A minibinder against a Synergistales dipeptide epimerase

The surface this binder covers is a mostly helical patch on the dipeptide epimerase of Synergistales, where nonpolar side chains lie among charged ones.

The target's sequence is MSRIVALHWGRIEAPLRVPFKTSVRQVSTLVDFPVIIEANDGRQGLGSAPPTAKVTGHTEGAILGAYAEIAAALIGRDADDLAENLRALSHSIVANSSAKAAVDGALHDLWAKGLGVPLWKALGGSGGSVETNVTISVNAPDVMAKDSLDAIGRGFRTLKTKVGLDPEVDLQRLTAIRQAVGKDVTLRIDANQGWNARQALRMLDAMQEKDLDIELVEQPVPAWDLKGLAEVARQSPVPVVADESCWTADQARRLMDDSPVWPNIKLMKCGGLAEAKRIVALAEIYGREVMLGSMLEGKISVSVAVALALCRGVATRLDLDGPALVVKDDVVGGPEFNGPKISAWEGPGLGLAGVTNFQLLGGSGVGNFDASRFIVREG

The starting binder, 68 residues long, is DDDFDLEMFDDFLEDPEVQEALREYARGGNEPDPAARERYAERLVALLRRFGFDELAASVERYEEARR

Modelled complex:
Amino acid sequence: MSRIVALHWGRIEAPLRVPFKTSVRQVSTLVDFPVIIEANDGRQGLGSAPPTAKVTGHTEGAILGAYAEIAAALIGRDADDLAENLRALSHSIVANSSAKAAVDGALHDLWAKGLGVPLWKALGGSGGSVETNVTISVNAPDVMAKDSLDAIGRGFRTLKTKVGLDPEVDLQRLTAIRQAVGKDVTLRIDANQGWNARQALRMLDAMQEKDLDIELVEQPVPAWDLKGLAEVARQSPVPVVADESCWTADQARRLMDDSPVWPNIKLMKCGGLAEAKRIVALAEIYGREVMLGSMLEGKISVSVAVALALCRGVATRLDLDGPALVVKDDVVGGPEFNGPKISAWEGPGLGLAGVTNFQLLGGSGVGNFDASRFIVREG
Amino acid sequence: DDDFDLEMFDDFLEDPEVQEALREYARGGNEPDPAARERYAERLVALLRRFGFDELAASVERYEEARR
Repeated sequence: MSRIVALHWGRIEAPLRVPFKTSVRQVSTLVDFPVIIEANDGRQGLGSAPPTAKVTGHTEGAILGAYAEIAAALIGRDADDLAENLRALSHSIVANSSAKAAVDGALHDLWAKGLGVPLWKALGGSGGSVETNVTISVNAPDVMAKDSLDAIGRGFRTLKTKVGLDPEVDLQRLTAIRQAVGKDVTLRIDANQGWNARQALRMLDAMQEKDLDIELVEQPVPAWDLKGLAEVARQSPVPVVADESCWTADQARRLMDDSPVWPNIKLMKCGGLAEAKRIVALAEIYGREVMLGSMLEGKISVSVAVALALCRGVATRLDLDGPALVVKDDVVGGPEFNGPKISAWEGPGLGLAGVTNFQLLGGSGVGNFDASRFIVREG
Repeated sequence: DDDFDLEMFDDFLEDPEVQEALREYARGGNEPDPAARERYAERLVALLRRFGFDELAASVERYEEARR
């Protein structure tokens, strides 16, 4: 019987091509905290979580502390008993969805490696490729227009534009982008909670008057304003996507029962693939589409989301652009990113070989992990 | 608050008949035959009720009625 013998965790970081800016935060570096589950048969399962304090409240200290608590619940367990390991993970600590998502991903990677197949195949997918949008950070209108053209030059056809500041300037931002990219580029907008319901409805009207052809509006109001979200969704001429208001399957169920919103599923919000699959099924039951998104995440955790995206009956819209936003991808293997296109891999599990520039920070248990062998050279 | 049983929902989602029904219903947005779409919805409703998810079943019925 293969047993879990250790968990190890660390840090990687990568410079962004341009600063990532939303209505609530600005960063210039992608930071990620990988977790590695080691089994006594030599298999390793890999997951990760970013610190997204302004959205999740999950700081570096919170994530690393949660890994230690989770490790105590998992060490000694059968490495191939995914269902029981996910149950133990769920009961190991309250909240801490980012750390749980990282370990959930690692457990799935470990399990799929035991089966000898790629994770997307173990989940019932047929391979192939999927397409992601890319984020255009909030800036002055002319800067956003330039950034949009740069993204088009890299092959992207769908842009997720950040708004949620001054509505009058937000309208100028969207107008400048549409004028720059023309009519054949899909525009999604994300206010990141930045408007109130009245402002959101006025913005939707203004976008229609200017013929901006917006595909969808993400989280136009504060996360707590569920009545406002529902009101905007019922009156909106385009789909309204619930991001910060929608974390768990139960929240998704309640939201979709109350109004025509679509959930934005993020592993860092829901705690992993187990919960994400429930949200997908609930969206299907309610006749809604989904966005499968991410925080500002590196390729490790994005690969877990990609495995889900490659399954039939999964999210119709993808926002999995973290690897496209960095100057250099420090994660070796897994899905292949070519502009907007994300292609399936053939190796078992997540197909990941390791990282460049990994900093080991801690671990629990006794295993054979050698951080120097995890660091991939010749990057 | 009191009614959504995650363990029972996991059992529902693992059921092979449910998996088939959900795939058929999810594809219903691209299904050109209105009668086939109605049959997929009716099958899903019956399965939801069989597993005790009466509120979800009612929601499917309300959604399908409004869409017509």

No laboratory measurement enters here: every structure is computed, and so is every outcome.

Any residue numbered above 68 belongs to the target. The patch has a nonpolar middle of A281, L282, I285 and Y286, bordered by R253, D257, R278 and E284. The starting binder lays F4 from its opening loop, F9 and L13 from helix 1, L48 from helix 3 and L56 from helix 4 across this middle. Its D10 pairs with R278, while S59 and R62 reach D257. Each trial mutates the best design so far, called the template, and is compared with it.

1. Should we expect F9V, L13E and L44F to boost binding? No, a large decline is predicted, and the template stays. In the template, the binder's F9 lies across the target's R278, A281, L282 and I285, L13 rests on R278 and A281, and L44 has no steady contact. The variant cannot be placed with confidence, so we have no new contacts to read. Shrinking a ring and putting a charge beside A281 could each spoil the nonpolar fit.

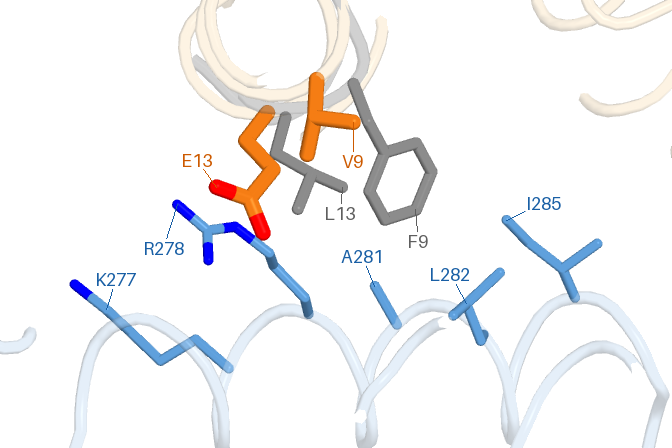
F9V and L13E, with the variant laid onto the template's pose near R278, A281, L282 and I285, showing old side chains in gray, new ones in orange and target residues in blue. Dashes in these pictures mark polar contacts in a single prediction; only those that persist from model to model count as bonds in the text.

2. True or false: Y25W with G29R changes binding very little. False; predicted binding improves, and this variant becomes the template. Both positions are in helix 2, where Y25 only grazed the target's E284 and I285 and G29 had no lasting contact. W25 now hydrogen bonds to the backbone of both residues, while R29 bonds to the backbone of E284 and lies against G287. The binder's L22 also settles on I285, though S59 lets go of D257. Backbone carbonyls at the end of a helix often lack partners, so these far-reaching donors plausibly suit the spot, but we cannot divide the credit.

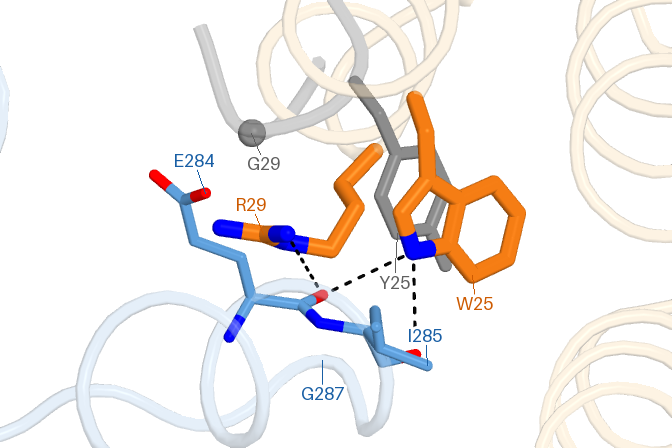
Y25W and G29R beside the target's E284, I285 and G287.

3. Does the L6G, F12Y variant weaken or strengthen the association with the target? It is predicted to weaken it greatly, and is dropped. In helix 1, L6 packed on the target's R278, whereas G6 offers only a backbone hydrogen bond. F12 brushed I285, and Y12 keeps no steady contact. The binder's F4 gains A249 and E7 reaches R87 and H91, but L48 and L56 both leave I285. Perhaps the binder shifts, trading central packing for contacts at the edge.

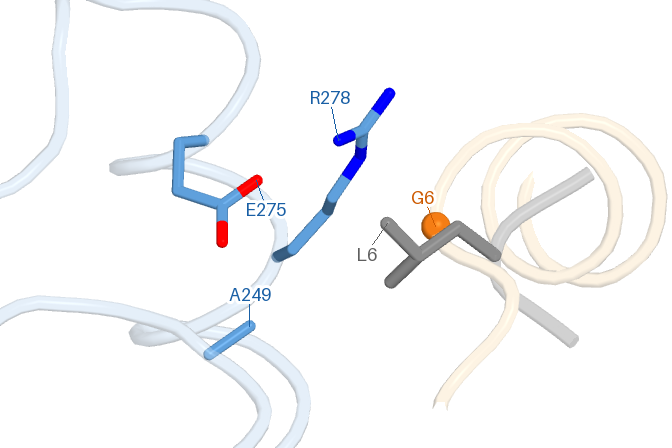
L6G with the target's A249, E275 and R278.

4. Should we expect F12V and R29F to boost binding? No, expect a steep predicted decline, which leaves the template in place. Phenylalanine at 29 cannot donate the hydrogen bond that arginine gave the target's E284 backbone. F12 hardly met I285, though its ring may support the binder's own fold. With no reliable pose for the variant, both explanations remain guesses.

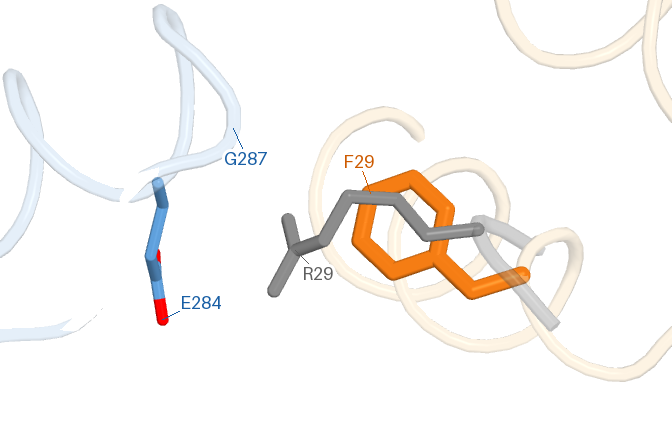
R29F near the target's E284 and G287, with the variant laid onto the template's pose.

5. True or false: F4Y with L48F makes little difference to binding. False; computed binding deteriorates sharply, and neither mutation is kept. The template's F4 sits on the target's R253 and L282, and L48 sits on I285. Both mutations look mild, yet the variant finds no convincing pose. An added hydroxyl or a bulkier ring may be more than a snug surface can accommodate.

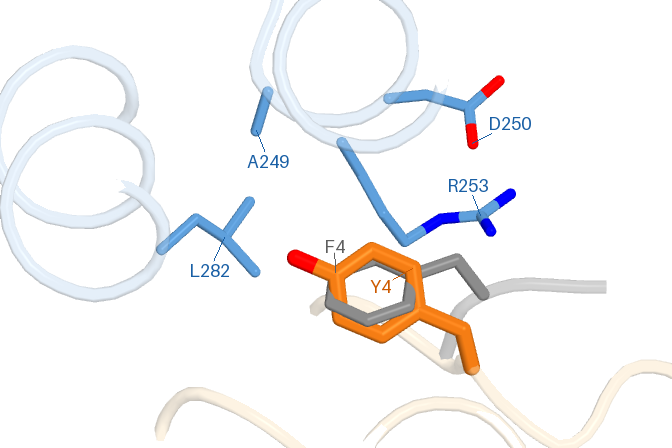
F4Y with the target's A249, D250, R253 and L282.

6. Does the variant with L6V, P16L and W25R weaken or strengthen the association? It weakens it in the prediction, so the template holds. V6 still packs on the target's R278, position 16 stays away from the interface, and R25 keeps the backbone bonds to E284 and I285 while also packing on I285. Elsewhere, the binder's F4 gains D250, L44 gains I285 and S59 regains D257, but E55 loses its salt bridge to R253 and L56 loses L282. These mixed changes do not clearly explain the decline.

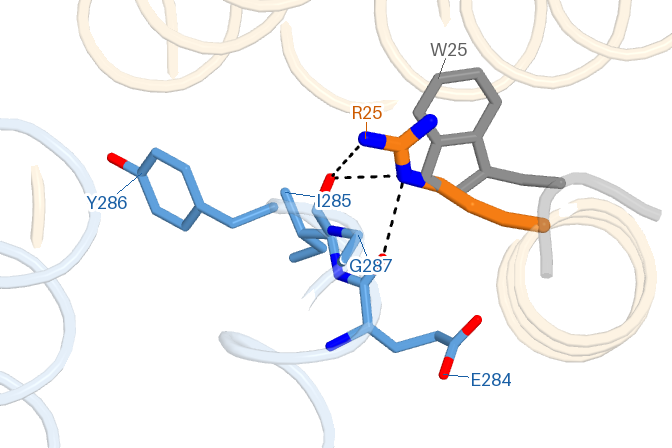
W25R beside the target's E284, I285, Y286 and G287.

7. Should we expect a boost from F4L and F9V? No, predicted binding falls a long way, and the variant is set aside. L4 touches the target's A249, D250 and R253 but gives up L282. V9 keeps only R278, leaving A281, L282 and I285. The binder's D3 gains a salt bridge to R254 but comes close to the like charge of D250, and S59 bonds to D257. The likely lesson is that the smaller side chains fall short of the nonpolar middle, and polar contacts around it do not compensate.

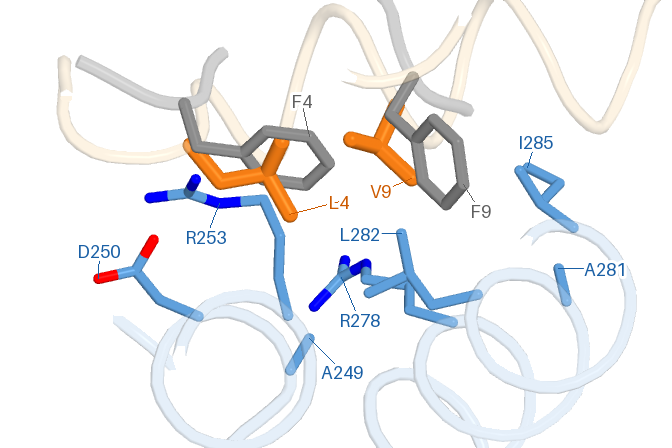
F4L and F9V with the target's A249, D250, R253, R278, A281, L282 and I285.

8. True or false: L6D with F9L leaves binding much as it is. False; modelled binding is far poorer, and the template stays. D6 adds a salt bridge to its packing on the target's R278, but sits near the negative E275. L9 holds R278 and L282, yet misses the A281 and I285 that phenylalanine covered. The binder's L22 also leaves I285, while R29 pairs with E284 and S59 with D257. Again, new polar contacts seem poor payment for lost nonpolar coverage.

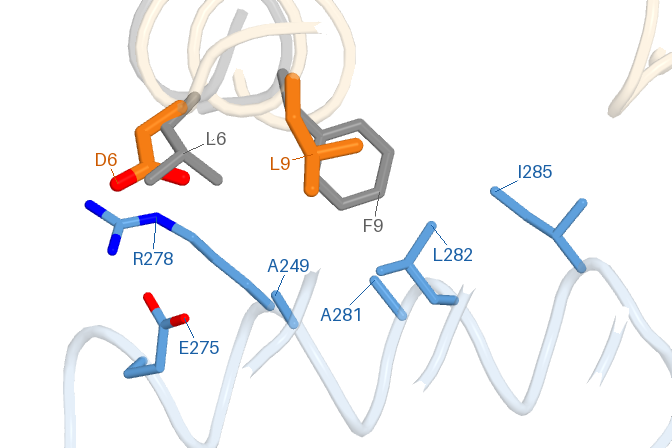
F9L and L6D with the target's E275, R278, A281, L282 and I285.

9. Does the E7M, L22K, L56A variant weaken or strengthen the association? The prediction is a much weaker one, so nothing carries forward. In the template, E7 pairs with the target's R87, L22 rests on I285, and L56 spans R253, L282, I285 and Y286. No dependable pose emerges for the variant. Alanine probably leaves a hollow, but the removed acid and the lysine beside I285 are suspects too.

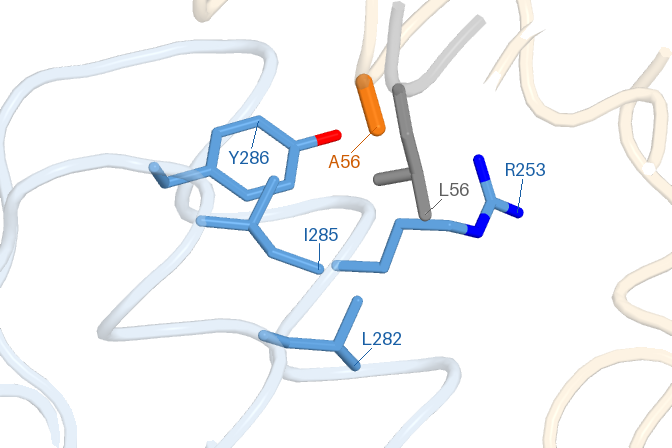
L56A with the target's R253, L282, I285 and Y286.

10. Should we expect D1M, M8R and S59A to boost binding? Yes, a boost is predicted, and this is the new template. D1 had no steady contact, while M1 lightly touches the target's R253 and R254. Position 8 stays off the target. A59 packs on Y286 as serine did, and the serine's hydrogen bond was already absent from the template. The binder's R29 gains a salt bridge to E289. Alanine may steady helix 4 and suit the neighboring ring, though these modest contact changes single out no cause.

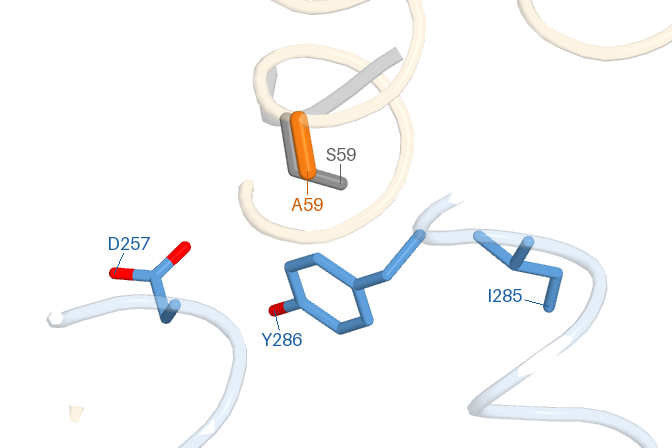
S59A with the target's D257, I285 and Y286.

11. True or false: D10A with R29Q hardly alters binding. False; predicted binding drops heavily, and both mutations are discarded. D10 formed a salt bridge with the target's R278, which A10 merely skims. R29 paired with E289, whereas Q29 only brushes G287. The binder's L6 also slips off R278. Charge pairing on these two flanks probably helps hold the binder in position, although this trial cannot say which matters more.

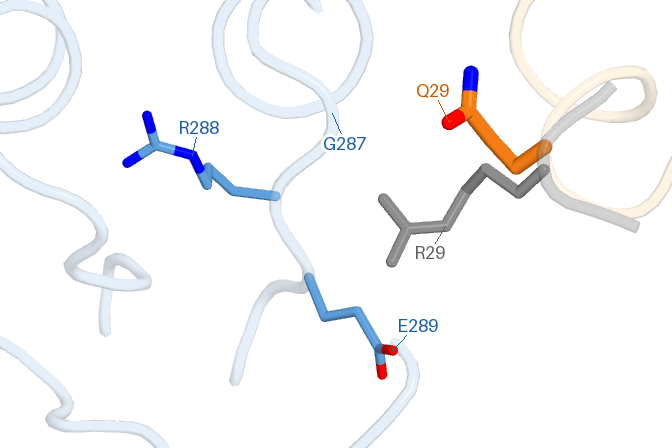
R29Q near the target's G287, R288 and E289.

12. Does the L6V, E64I variant weaken or strengthen the association? It is predicted to strengthen it, and takes over as the template. V6 packs on the target's R278 as leucine did, and position 64 in helix 4 has no steady contact before or after. The binder's F4 gains A249, while W25 loses its bond to the I285 backbone and R29 parts from E289. The contacts leave the gain unexplained. Since L6V also appeared in the poorer variant of trial 6, we can call valine tolerated but cannot credit it.

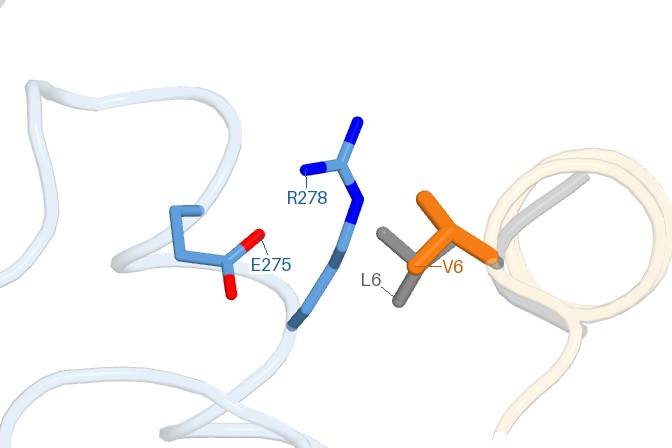
L6V beside the target's E275 and R278.

13. Should we expect F9E, D10E and L56I to boost binding? No, the computed decline is large, and the template is unchanged. Glutamate at 9 puts a charge where a ring covered the target's A281, L282 and I285, which makes it the leading suspect. Yet E10 also lengthens the partner of R278, and I56 reshapes the side chain facing L282, I285 and Y286. The variant's placement is too uncertain to separate them.

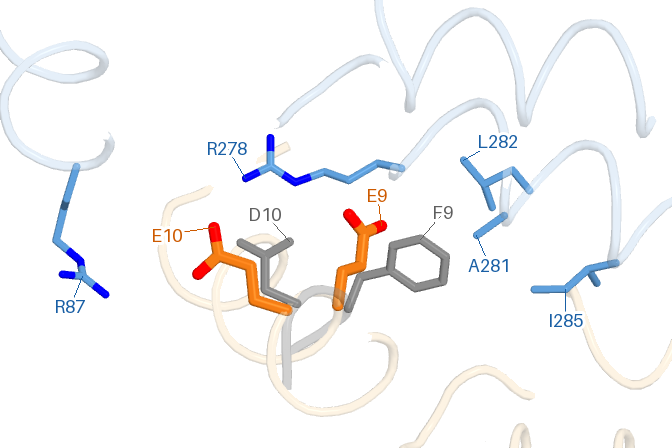
F9E and D10E near the target's R87, R278, A281, L282 and I285, with the variant laid onto the template's pose.

14. True or false: F4T with R29I changes binding very little. False; binding is predicted to deteriorate, and the variant is left behind. F4 covered the target's A249, D250, R253 and L282, but T4 makes no steady contact. R29, which pairs with E284 in this template, gives way to an isoleucine that keeps only G287. The binder's M1 also leaves R253, R254 and D257, although D3 bonds to H91 and W25 regains the I285 backbone. This suggests that the ring at 4 anchors the opening loop, with the lost salt bridge a possible further cost.

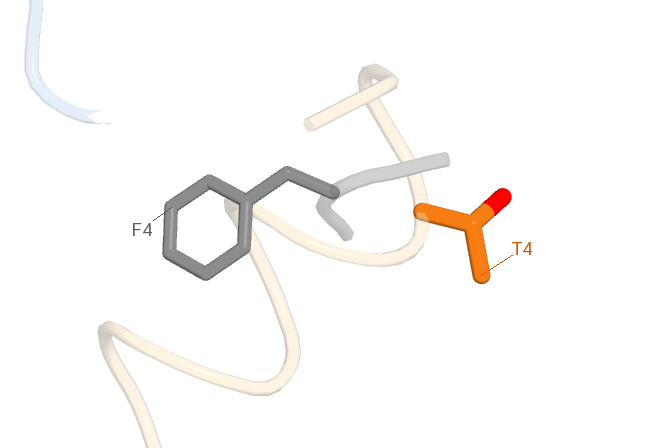
F4T, with the old binder laid onto the new pose and no target residue close enough to draw.

15. Does the M1L, L56R variant weaken or strengthen the association? It weakens the predicted association, so we keep the template. M1 lay along the target's R253, R254 and D257, and L1 holds none of them. R56 pairs with D257 and both bonds to and packs on Y286, but it abandons L282 and I285 and approaches the positive R253. The binder's D2 gains a salt bridge to R253 as E55 loses one, and F4 leaves D250. Arginine apparently finds polar partners at the expense of the nonpolar surface leucine covered.

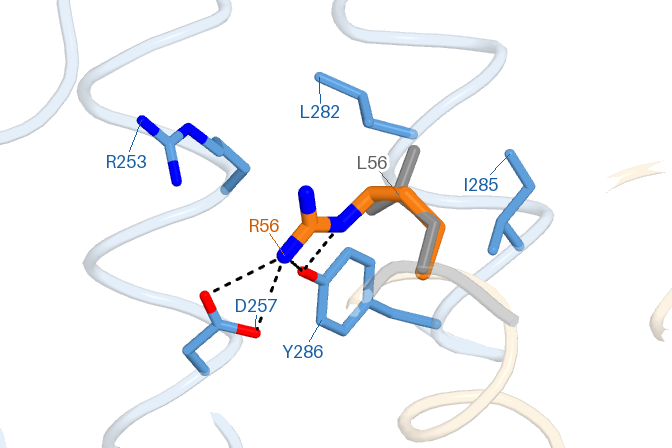
L56R with the target's R253, D257, L282, I285 and Y286.

The best design overall comes from trial 12 and carries D1M, L6V, M8R, Y25W, G29R, S59A and E64I. Its interface is modelled with confidence, and its predicted binding is far better than that of the start.

Its sequence is MDDFDVERFDDFLEDPEVQEALREWARGRNEPDPAARERYAERLVALLRRFGFDELAAAVERYIEARR

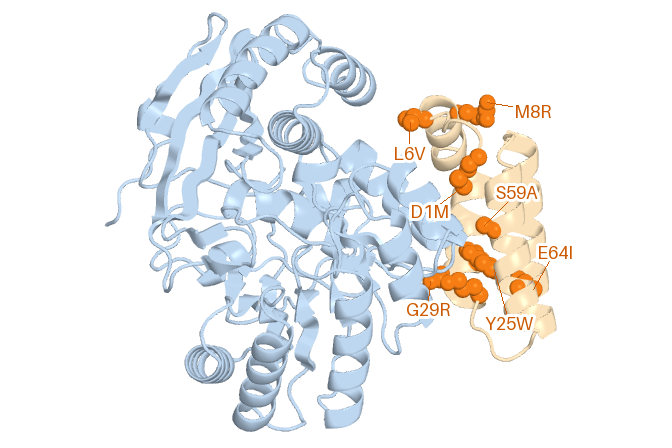
The final complex, with the target in pale blue, the binder in pale orange and side chains that differ from the start as orange spheres.

What, then, does this target want? The predictions favor close nonpolar coverage of its A281, L282, I285 and Y286, supplied by phenylalanines at binder positions 4 and 9 and leucines at 13, 48 and 56. Around that center, they favor aspartate at 10 for R278, and tryptophan at 25 with arginine at 29 for E284 and its backbone. The best design also pairs E55 with R253 and R62 with D257, rests M1 along R253, R254 and D257, and fits a small A59 against Y286. Position 6 accepts leucine or valine against R278.

The predictions disfavor shrinking the two phenylalanines, charging or reshaping the central leucines, and removing the charges at 10 and 29. Every trial changes several residues, so these preferences are inferred from combinations. The recurring warning is to avoid giving up packing on L282 and I285 for extra polar contacts at the rim.